The target is a nitrilase/cyanide hydratase and apolipoprotein N-acyltransferase from Bacillota.

Target sequence, possibly a single domain: MRLGAAQMFITNSVATNTSTILRTAEEARLKGVDLLVFPEMCLTGYDKKTLGQPGIEEELGRALELIGSQVEKLKIGLIIGRAEFKDRKMYNAASVILPDGVKYTYYKIHLTAAEEKFFTPGTQPLSFTYNGHRFGVIICRDQNYPELARSSCPEGTSALFILSAHYYNPAEARWKLTKNRALPIARAVENHCYVLLANAVGSHIGLISLGNSLIADPEGALVALADEASETLITCDIPGEHPQLAPGDERAV

Starting nanobody, numbered sequentially along the chain: EVQLVESGGGLVQPGGSLRLSCAASGFTFSSYAMSWVRQAPGKGLEWIGRILLLGSTYYNPSLESLVTISRDNSKNTLYLQMNSLRAEDTATYYCARLAVWTQQPSEFGFDYWGQGTTVTVSS

Backbone model:
């Protein structure tokens, strides 16, 4: 099974971000990727004007429908970052969209102080199965919390996906690279699984992200590392399990 | 208001065939994955299969040779074709709309259900 992480520019435009997601999914499928993770908030960005605009929920619904149709067509699973509006609250979400029509959501549990002003924290870790493998999902700052990563990686987990948007002022951005490399590697070693971190690159909302999306193996070796300036797709092959569990498994009624 | 109304149930002889329909209203039908589920008397729910936005289908393997799911988006209708029916296929059959998002893999993935249509397979 081949996994991928997408490093992408994030804009204030849902339509532009959607186009980038769709194009990257197509490229990934041509390279044989079966499951692809994208950066935190990659569909919506963080611009308050965009997130507060009338009709944003309907626009996001249209974008997700289009992405879902491409997932079905291409036979590639996607894990995308977005704002999710539910019960008059807004969540920093990771949306898992699988080719068999199964969909999950994970809400970022460990918000930053700035995020607490407009996001609601999640309460539940996510672990799911696809093609005979188990996967976990966490978002950005969640990686600072080893117990959450462990809860997302029960025994036999093949990979942990980390959606990130490491936007800092320019003075902090370079300094933070060391920590933001060390933590996902530690999570891989601790949980005996691959870690795929998809990070944003470039400028957004007056801040900068220096990319460095990565893949660490279960021994903590970096098997892929993206640059700091480009949209990039990084991939790995994970050891084969049987590609399918019995139908009606944990994803069924 | 979302509504799902099943029809086409009834009495059928063993070895017979039956086509069930599910009329959908109150939502954009073409934008949702749909499922069929059944419940035999005194038993739990059994997933039959689902059909996706572009018509891709996924079935319970124990039923895959007996059933075919289709949809007609122009008529907002979901279908279940059943062949070579057996006594153990006696059940109430439900159509269900796949919920957009769940936080736990073990939760029900359906947000709306029909009232069901009963199929009795008996000689």
């Amino acid at each position: 099974m081949r996994l991928g992480a997408a490093q992408m520019f994030i804009t204030n435009s849902v339509a532009t971000n959607t186009s980038t997601i769709l194009r990257t999914a197509e490229e990934a499928r041509l390279k044989g990727v079966d499951l692809l993770v994208f950066p935190e908030m990659c569909l919506t960005g963080y611009d308050k004007k965009t997130l507060g605009q009338p009709g944003i929920e309907e626009e996001l619904g249209r974008a997700l429908e289009l992405i879902g149709s491409q997932v079905e067509k291409l036979k590639i699973g996607l894990i995308i970052g977005r704002a999710e509006f539910k019960d008059r609250k807004m969540y920093n979400a990771a949306s898992v969209i699988l080719p068999d029509g199964v969909k999950y959501t994970y809400y970022k549990i460990h918000l930053t102080a700035a995020e607490e002003k407009f996001f609601t924290p999640g309460t539940q870790p996510l672990s799911f199965t696809y093609n005979g493998h188990r996967f976990g999902v966490i978002i950005c700052r969640d990686q600072n919390y080893p117990e959450l990563a462990r809860s997302s990686c029960p025994e036999g987990t093949s990979a942990l996906f980390i959606l990130s948007a490491h936007y800092y002022n320019p003075a902090e951005a370079r300094w933070k690279l060391t920590k933001n490399r060390a933590l996902p590697i530690a999570r891989a070693v601790e949980n005996h699984c691959y870690v795929l971190l998809a990070n944003a690159v470039g400028s957004h909302i007056g801040l900068i992200s220096l990319g460095n999306s990565l893949i660490a193996d279960p021994e903590g070796a970096l098997v892929a590392l993206a640059d700091e300036a480009s949209e990039t797709l990084i991939t790995c092959d994970i050891p084969g399990e049987h590609p399918q569990l019995a139908p009606g498994d944990e994803r069924a009624v | 208001e979302v509504q799902l109304v099943e029809s086409g149930g009834g009495l059928v002889q063993p070895g017979g065939s039956l086509r069930l329909s599910c009329a959908a209203s109150g939502f954009t039908f073409s934008s949702y994955a749909m499922s069929w589920v059944r419940q035999a008397p005194g038993k739990g729910l059994e997933w039959i299969g689902r059909i996706l936005l572009l018509g891709s289908t996924y079935y319970n393997p124990s039923l895959e040779s007996l059933v075919t799911i289709s949809r007609d988006n122009s008529k907002n209708t979901l279908y279940l074709q059943m062949n070579s029916l057996r006594a153990e296929d006696t059940a109430t059959y439900y159509c269900a709309r796949l919920a957009v998002w769940t936080q736990q893999p073990s939760e029900f993935g359906f947000d709306y259900w029909g009232q069901g249509t009963t199929v009795t397979v008996s000689s």

All structures and effects on binding described here are computational predictions, untested by experiment.

## Trial 1: Position 107

With histidine in place of Glu107 in CDR3, the nanobody ranks far lower than the starting design, which is the current lead. The glutamate only grazes target Gln124, and the variant cannot be placed reliably on the target. So slight a contact does not explain so large a drop.

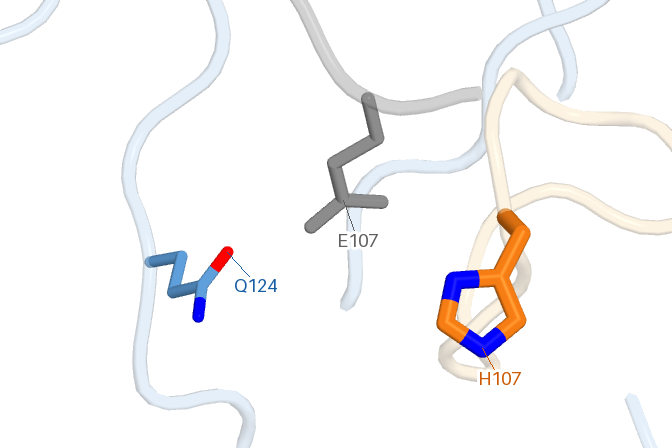
Histidine (orange) in place of Glu107 (gray), overlaid on the earlier pose, with target Gln124 (blue). Each close-up shows one of several predicted models, with close polar atoms joined by dashes; the text follows the consensus of the predictions, so the two can differ.

## Trial 2: Position 110

Arginine in place of Phe110 in CDR3 has a strongly negative predicted effect. The phenyl ring rests against Val253, the last residue of the target chain, whereas the variant has no dependable pose. A charged group is probably a poor substitute in this nonpolar contact.

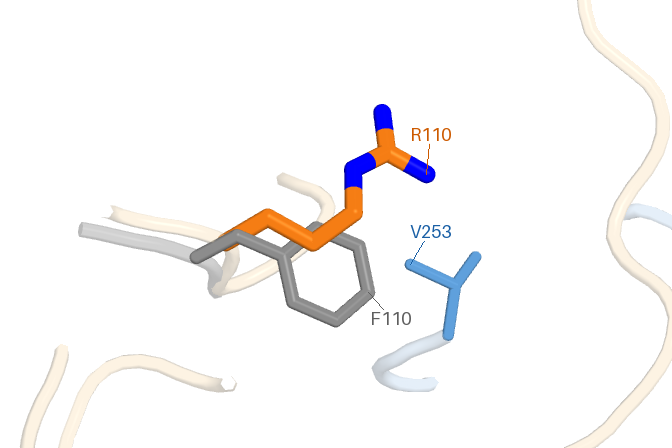
Arginine in place of Phe110, with target Val253.

## Trial 3: Position 52

Glycine in place of Leu52 in CDR2 scores far below the current lead. The leucine lies against target Glu72, Asp100 and Gly101, spanning a helix and a loop. The variant's position is uncertain, but glycine has no side chain to cover this surface and may also loosen CDR2.

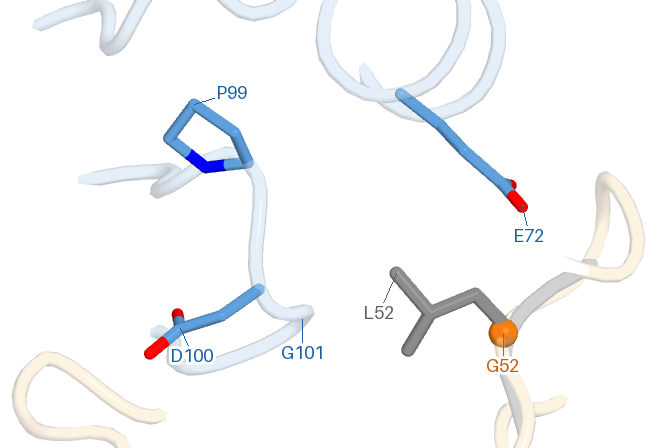
Glycine in place of Leu52, overlaid on the earlier pose, with target Glu72, Asp100 and Gly101.

## Trial 4: Positions 56 and 105

Asparagine in place of Ser56 in CDR2, together with aspartate in place of Pro105 in CDR3, is heavily disfavored by the calculation. The serine hydrogen-bonds to target Glu72 through both backbone and side chain, while the proline sits on target Tyr104, Leu126 and Phe128. No reliable complex emerges. A carboxylate on that hydrophobic patch could be costly, although the two effects cannot be separated.

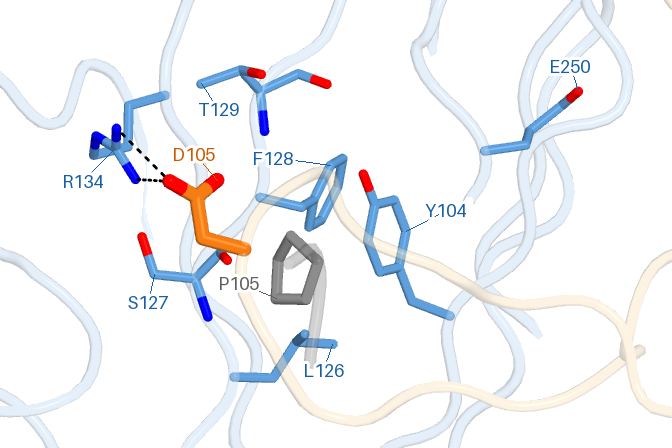
Aspartate in place of Pro105, with target residues including Tyr104, Leu126 and Phe128.

## Trial 5: Positions 52 and 103

A variant with arginine in place of Leu52 and isoleucine in place of Gln103 comes out far behind in the prediction. In the current lead, Leu52 meets target Glu72, Asp100 and Gly101, and Gln103 in CDR3 leans on target Tyr107. Arginine might seem suited to the acidic pair, yet the variant finds no trustworthy pose. Either mutation could be responsible.

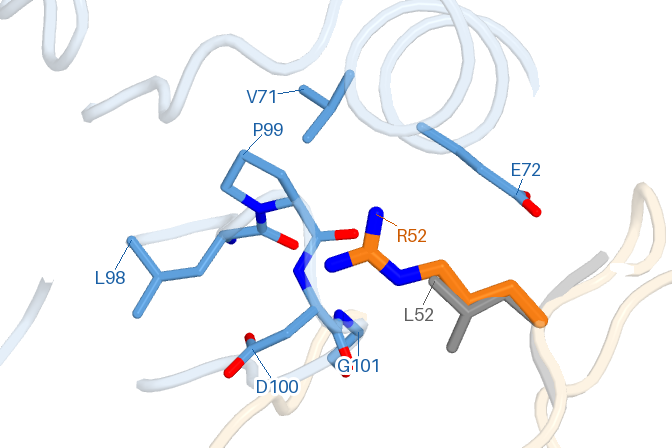
Arginine in place of Leu52, overlaid on the earlier pose, with target residues including Glu72 and Asp100.

## Trial 6: Positions 105 and 108

With threonine in place of Pro105 and valine in place of Phe108, both in CDR3, the design ranks much lower. The proline covers the patch around target Leu126, while the phenylalanine merely brushes target Val253. The new contacts cannot be assigned with confidence. Losing both rings may change the loop's shape as well as its fit.

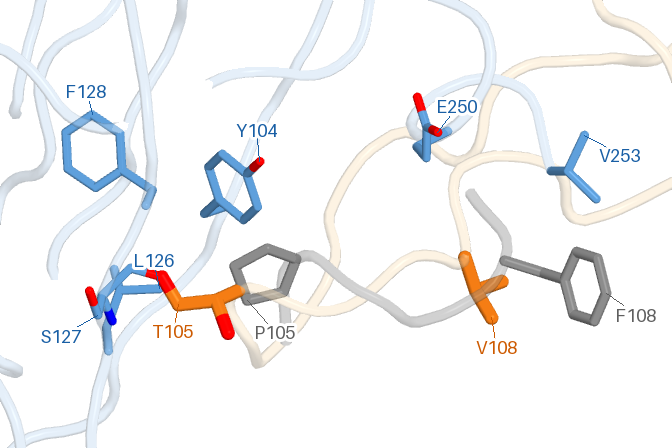
Threonine in place of Pro105 and valine in place of Phe108, with target residues including Tyr104, Leu126, Phe128 and Val253.

## Trial 7: Positions 50 and 104

For alanine in place of Arg50 in CDR2 and valine in place of Gln104 in CDR3, the predicted effect is sharply negative. The arginine forms a salt bridge with target Asp100 and a hydrogen bond to its backbone, and the glutamine hydrogen-bonds to target Gln124. Neither new side chain can make such bonds, and either loss may underlie the variant's uncertain placement.

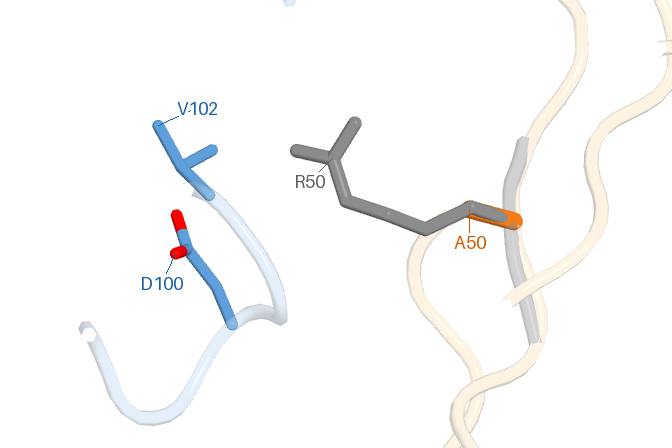
Alanine in place of Arg50, overlaid on the earlier pose, with target Asp100 and Val102.

## Trial 8: Position 105

Leucine in place of Pro105, as a single mutation, scores far below the current lead. The proline's seat on target Tyr104, Leu126 and Phe128 gives way to a poorly defined complex. Since leucine is also nonpolar, the site probably depends on proline's compact ring or constrained backbone, a reading consistent with the aspartate and threonine variants.

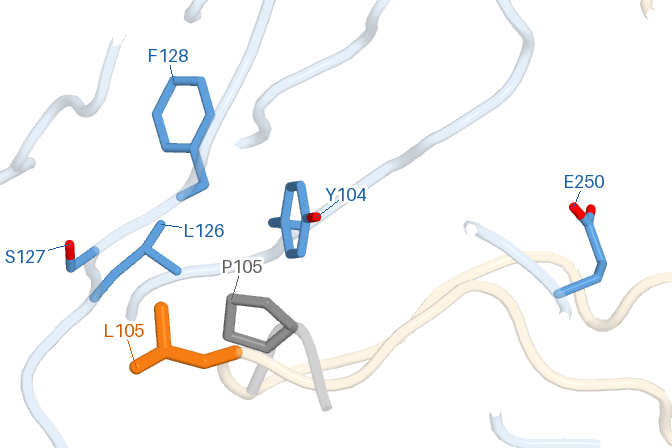
Leucine in place of Pro105, with target residues including Tyr104, Leu126 and Phe128.

## Trial 9: Position 54

The calculation strongly disfavors threonine in place of Leu54 in CDR2. The leucine lies along a target helix at Ser69, Glu72 and Lys73, and its backbone hydrogen-bonds to that glutamate. The variant's arrangement is unresolved, but a shorter, more polar side chain would plausibly cover the helix less well.

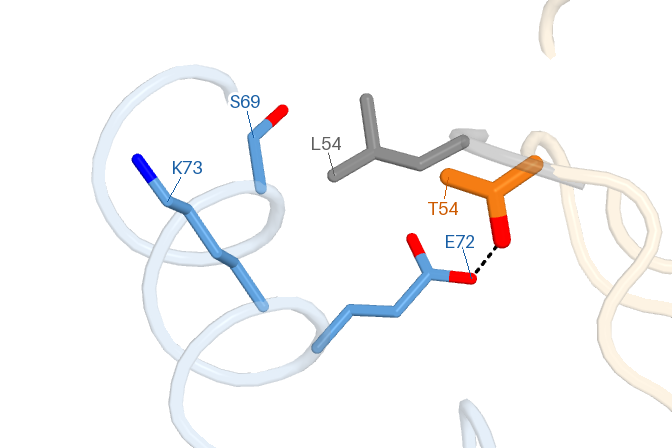
Threonine in place of Leu54, with target Ser69, Glu72 and Lys73.

## Trial 10: Position 100

With glutamine in place of Val100 in CDR3, the design ranks higher and becomes the current lead. Both side chains make only marginal contact with target Lys103. Elsewhere, binder Arg50 trades its salt bridge with target Asp100 for one with Asp249, and binder Leu54 loses touch with target Lys73. These changes offer no clear explanation for the gain.

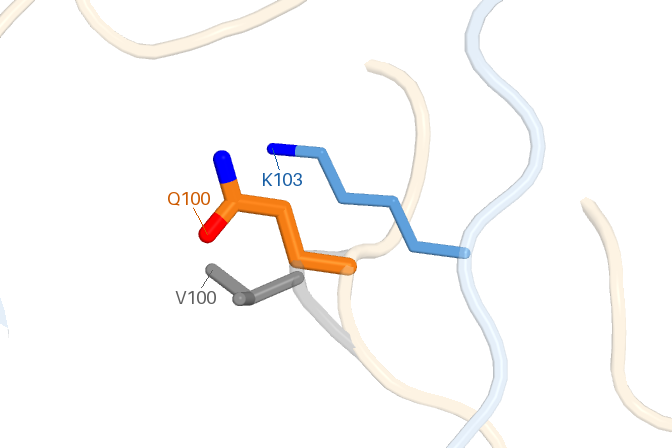
Glutamine in place of Val100, with target Lys103.

## Trial 11: Position 102

Glutamine in place of Thr102 in CDR3 comes out ahead in the prediction and is carried forward alongside Gln100. Like the threonine, it forms backbone-to-backbone hydrogen bonds with Lys103 and Thr105 of a target strand, but it also reaches the intervening Tyr104. That added contact may account for the gain. The pose shifts as well, parting binder Leu45 from target Val253, and binder Trp47 and Arg50 from target Asp249.

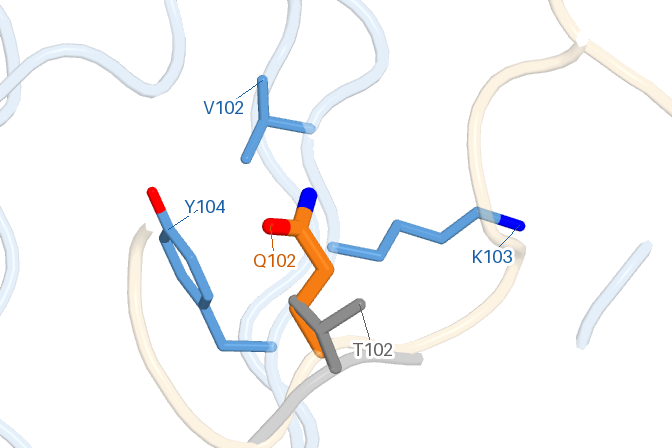
Glutamine in place of Thr102, with target Val102, Lys103 and Tyr104.

## Trial 12: Position 58

Phenylalanine in place of Tyr58 in CDR2 ranks about level with the current lead and is not retained. Removing the hydroxyl eliminates hydrogen bonds to target Lys75 and the backbone of Pro99, while the ring stays against target Asp100. Those bonds appear to add little, perhaps because water can satisfy the same groups.

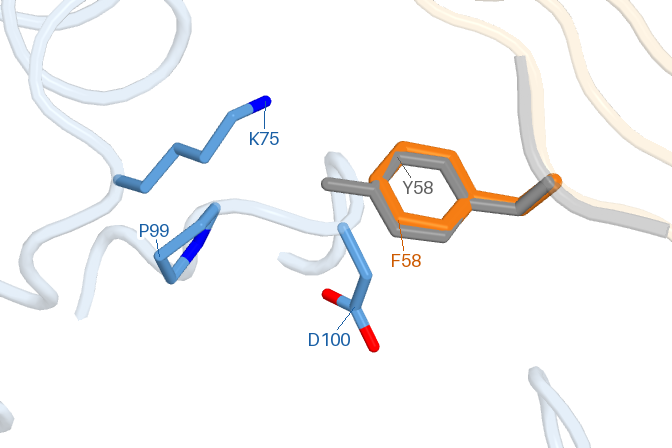
Phenylalanine in place of Tyr58, with target Lys75, Pro99 and Asp100.

## Trial 13: Position 102

Tryptophan in place of Gln102 has a large negative predicted effect, so the glutamine stays. In a shifted pose, the residue gives up its backbone pairing with the target strand and its contact with Tyr104, meeting the target's helical Leu64 and Glu65 instead. Binder Pro105 also leaves target Phe128. The indole seems too bulky for the arrangement that threonine and glutamine both allow.

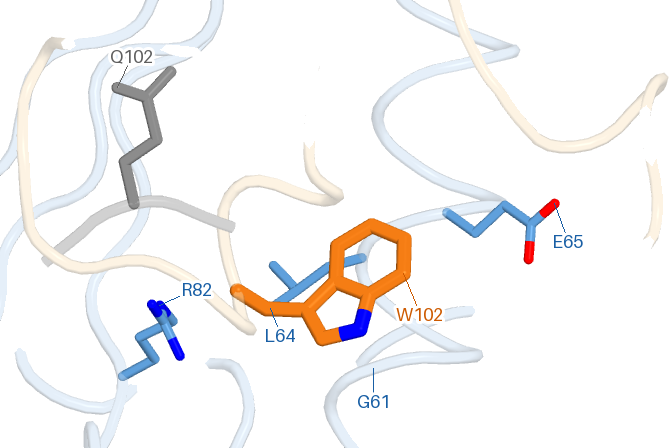
Tryptophan in place of Gln102, with the old binder overlaid on the new pose and target Gly61, Leu64, Glu65 and Arg82.

## Trial 14: Positions 101 and 107

Combining tyrosine in place of Trp101 with threonine in place of Glu107 gives a CDR3 variant that scores below the current lead. Tyrosine preserves the tryptophan's contacts with target Lys103, Tyr104 and Thr105 but no longer reaches Leu64, Ser95 or Ile97. Neither residue at binder position 107 engages the target consistently, and binder Gln104 gains a hydrogen bond to target Gln124. Reduced hydrophobic coverage is a plausible cause, though the trial isolates neither mutation.

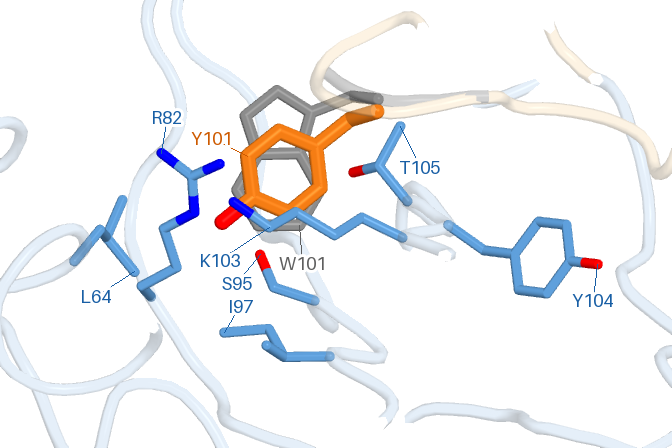
Tyrosine in place of Trp101, with target residues including Leu64, Ser95, Ile97 and Tyr104.

## Trial 15: Position 52

Histidine in place of Leu52 is strongly disfavored by the calculation. It keeps the leucine's contacts with target Glu72, Asp100 and Gly101 and adds Pro99, while binder Gln104 again gains a hydrogen bond to target Gln124. The contacts alone do not explain the drop. Read with the glycine and arginine variants, it suggests a need for leucine's shape and nonpolar surface.

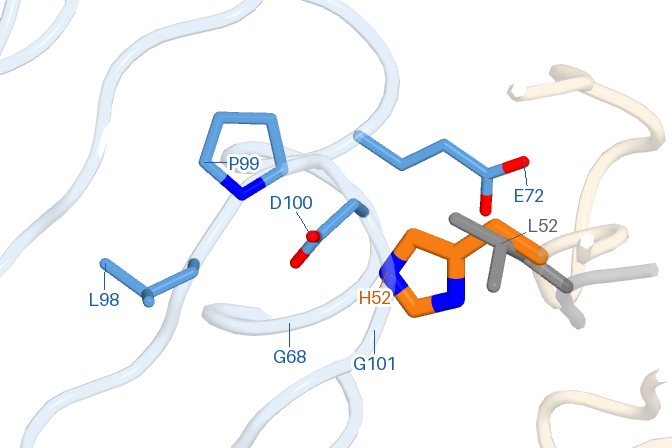
Histidine in place of Leu52, with target residues including Glu72, Pro99, Asp100 and Gly101.

## Trial 16: Positions 53 and 55

With glutamine in place of Leu53 and phenylalanine in place of Gly55, the predicted effect is positive, and both CDR2 mutations join the current lead. Each original residue hydrogen-bonds through its backbone to target Glu72. Phe55 preserves that bond, whereas Gln53 only skims target Glu72 and Lys103. The gain is not evident from these contacts and cannot be assigned to either mutation alone.

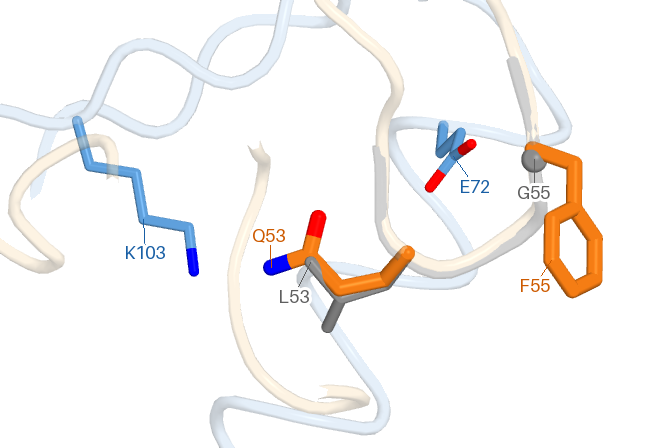
Glutamine in place of Leu53 and phenylalanine in place of Gly55, with target Glu72 and Lys103.

## The final design and what the predictions favor

The best design is that of trial 16, which carries Gln53, Phe55, Gln100 and Gln102. It ranks far higher than the start, and its interface is predicted with confidence.

Final sequence: EVQLVESGGGLVQPGGSLRLSCAASGFTFSSYAMSWVRQAPGKGLEWIGRILQLFSTYYNPSLESLVTISRDNSKNTLYLQMNSLRAEDTATYYCARLAQWQQQPSEFGFDYWGQGTTVTVSS

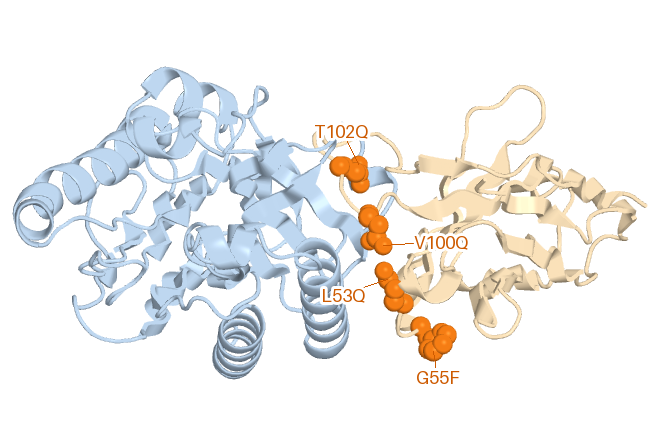
The final complex, with the target pale blue, the binder pale orange and side chains that differ from the start as orange spheres.

In CDR3, the predictions favor backbone pairing with the target strand at Lys103 and Thr105, supported by close side-chain packing. Glutamine suits binder position 102, where it preserves the pairing and touches target Tyr104. A large aromatic appears preferable at 101, where tryptophan extends to target Leu64 and Ile97, and proline is preferred at 105, over target Tyr104, Leu126 and Phe128. Glutamine is also favored at 100, and in the final model it hydrogen-bonds to target Lys103. Binder Glu107 and Phe110 are best retained, although the final contacts do not show why.

In CDR2, the predictions favor leucines at 52 and 54, with the backbone of residues 54 to 56 hydrogen-bonding to target Glu72. Binder Gln53 and Phe55 are supported as a pair, and either tyrosine or phenylalanine serves at 58. The case for keeping binder Arg50 and Ser56, like Gln103 and Gln104 in CDR3, is less certain because each is changed only alongside another residue. The changes predicted to be worth avoiding are tiny or polar replacements for the two leucines, a charge at 110, excess bulk at 102 and loss of the proline at 105.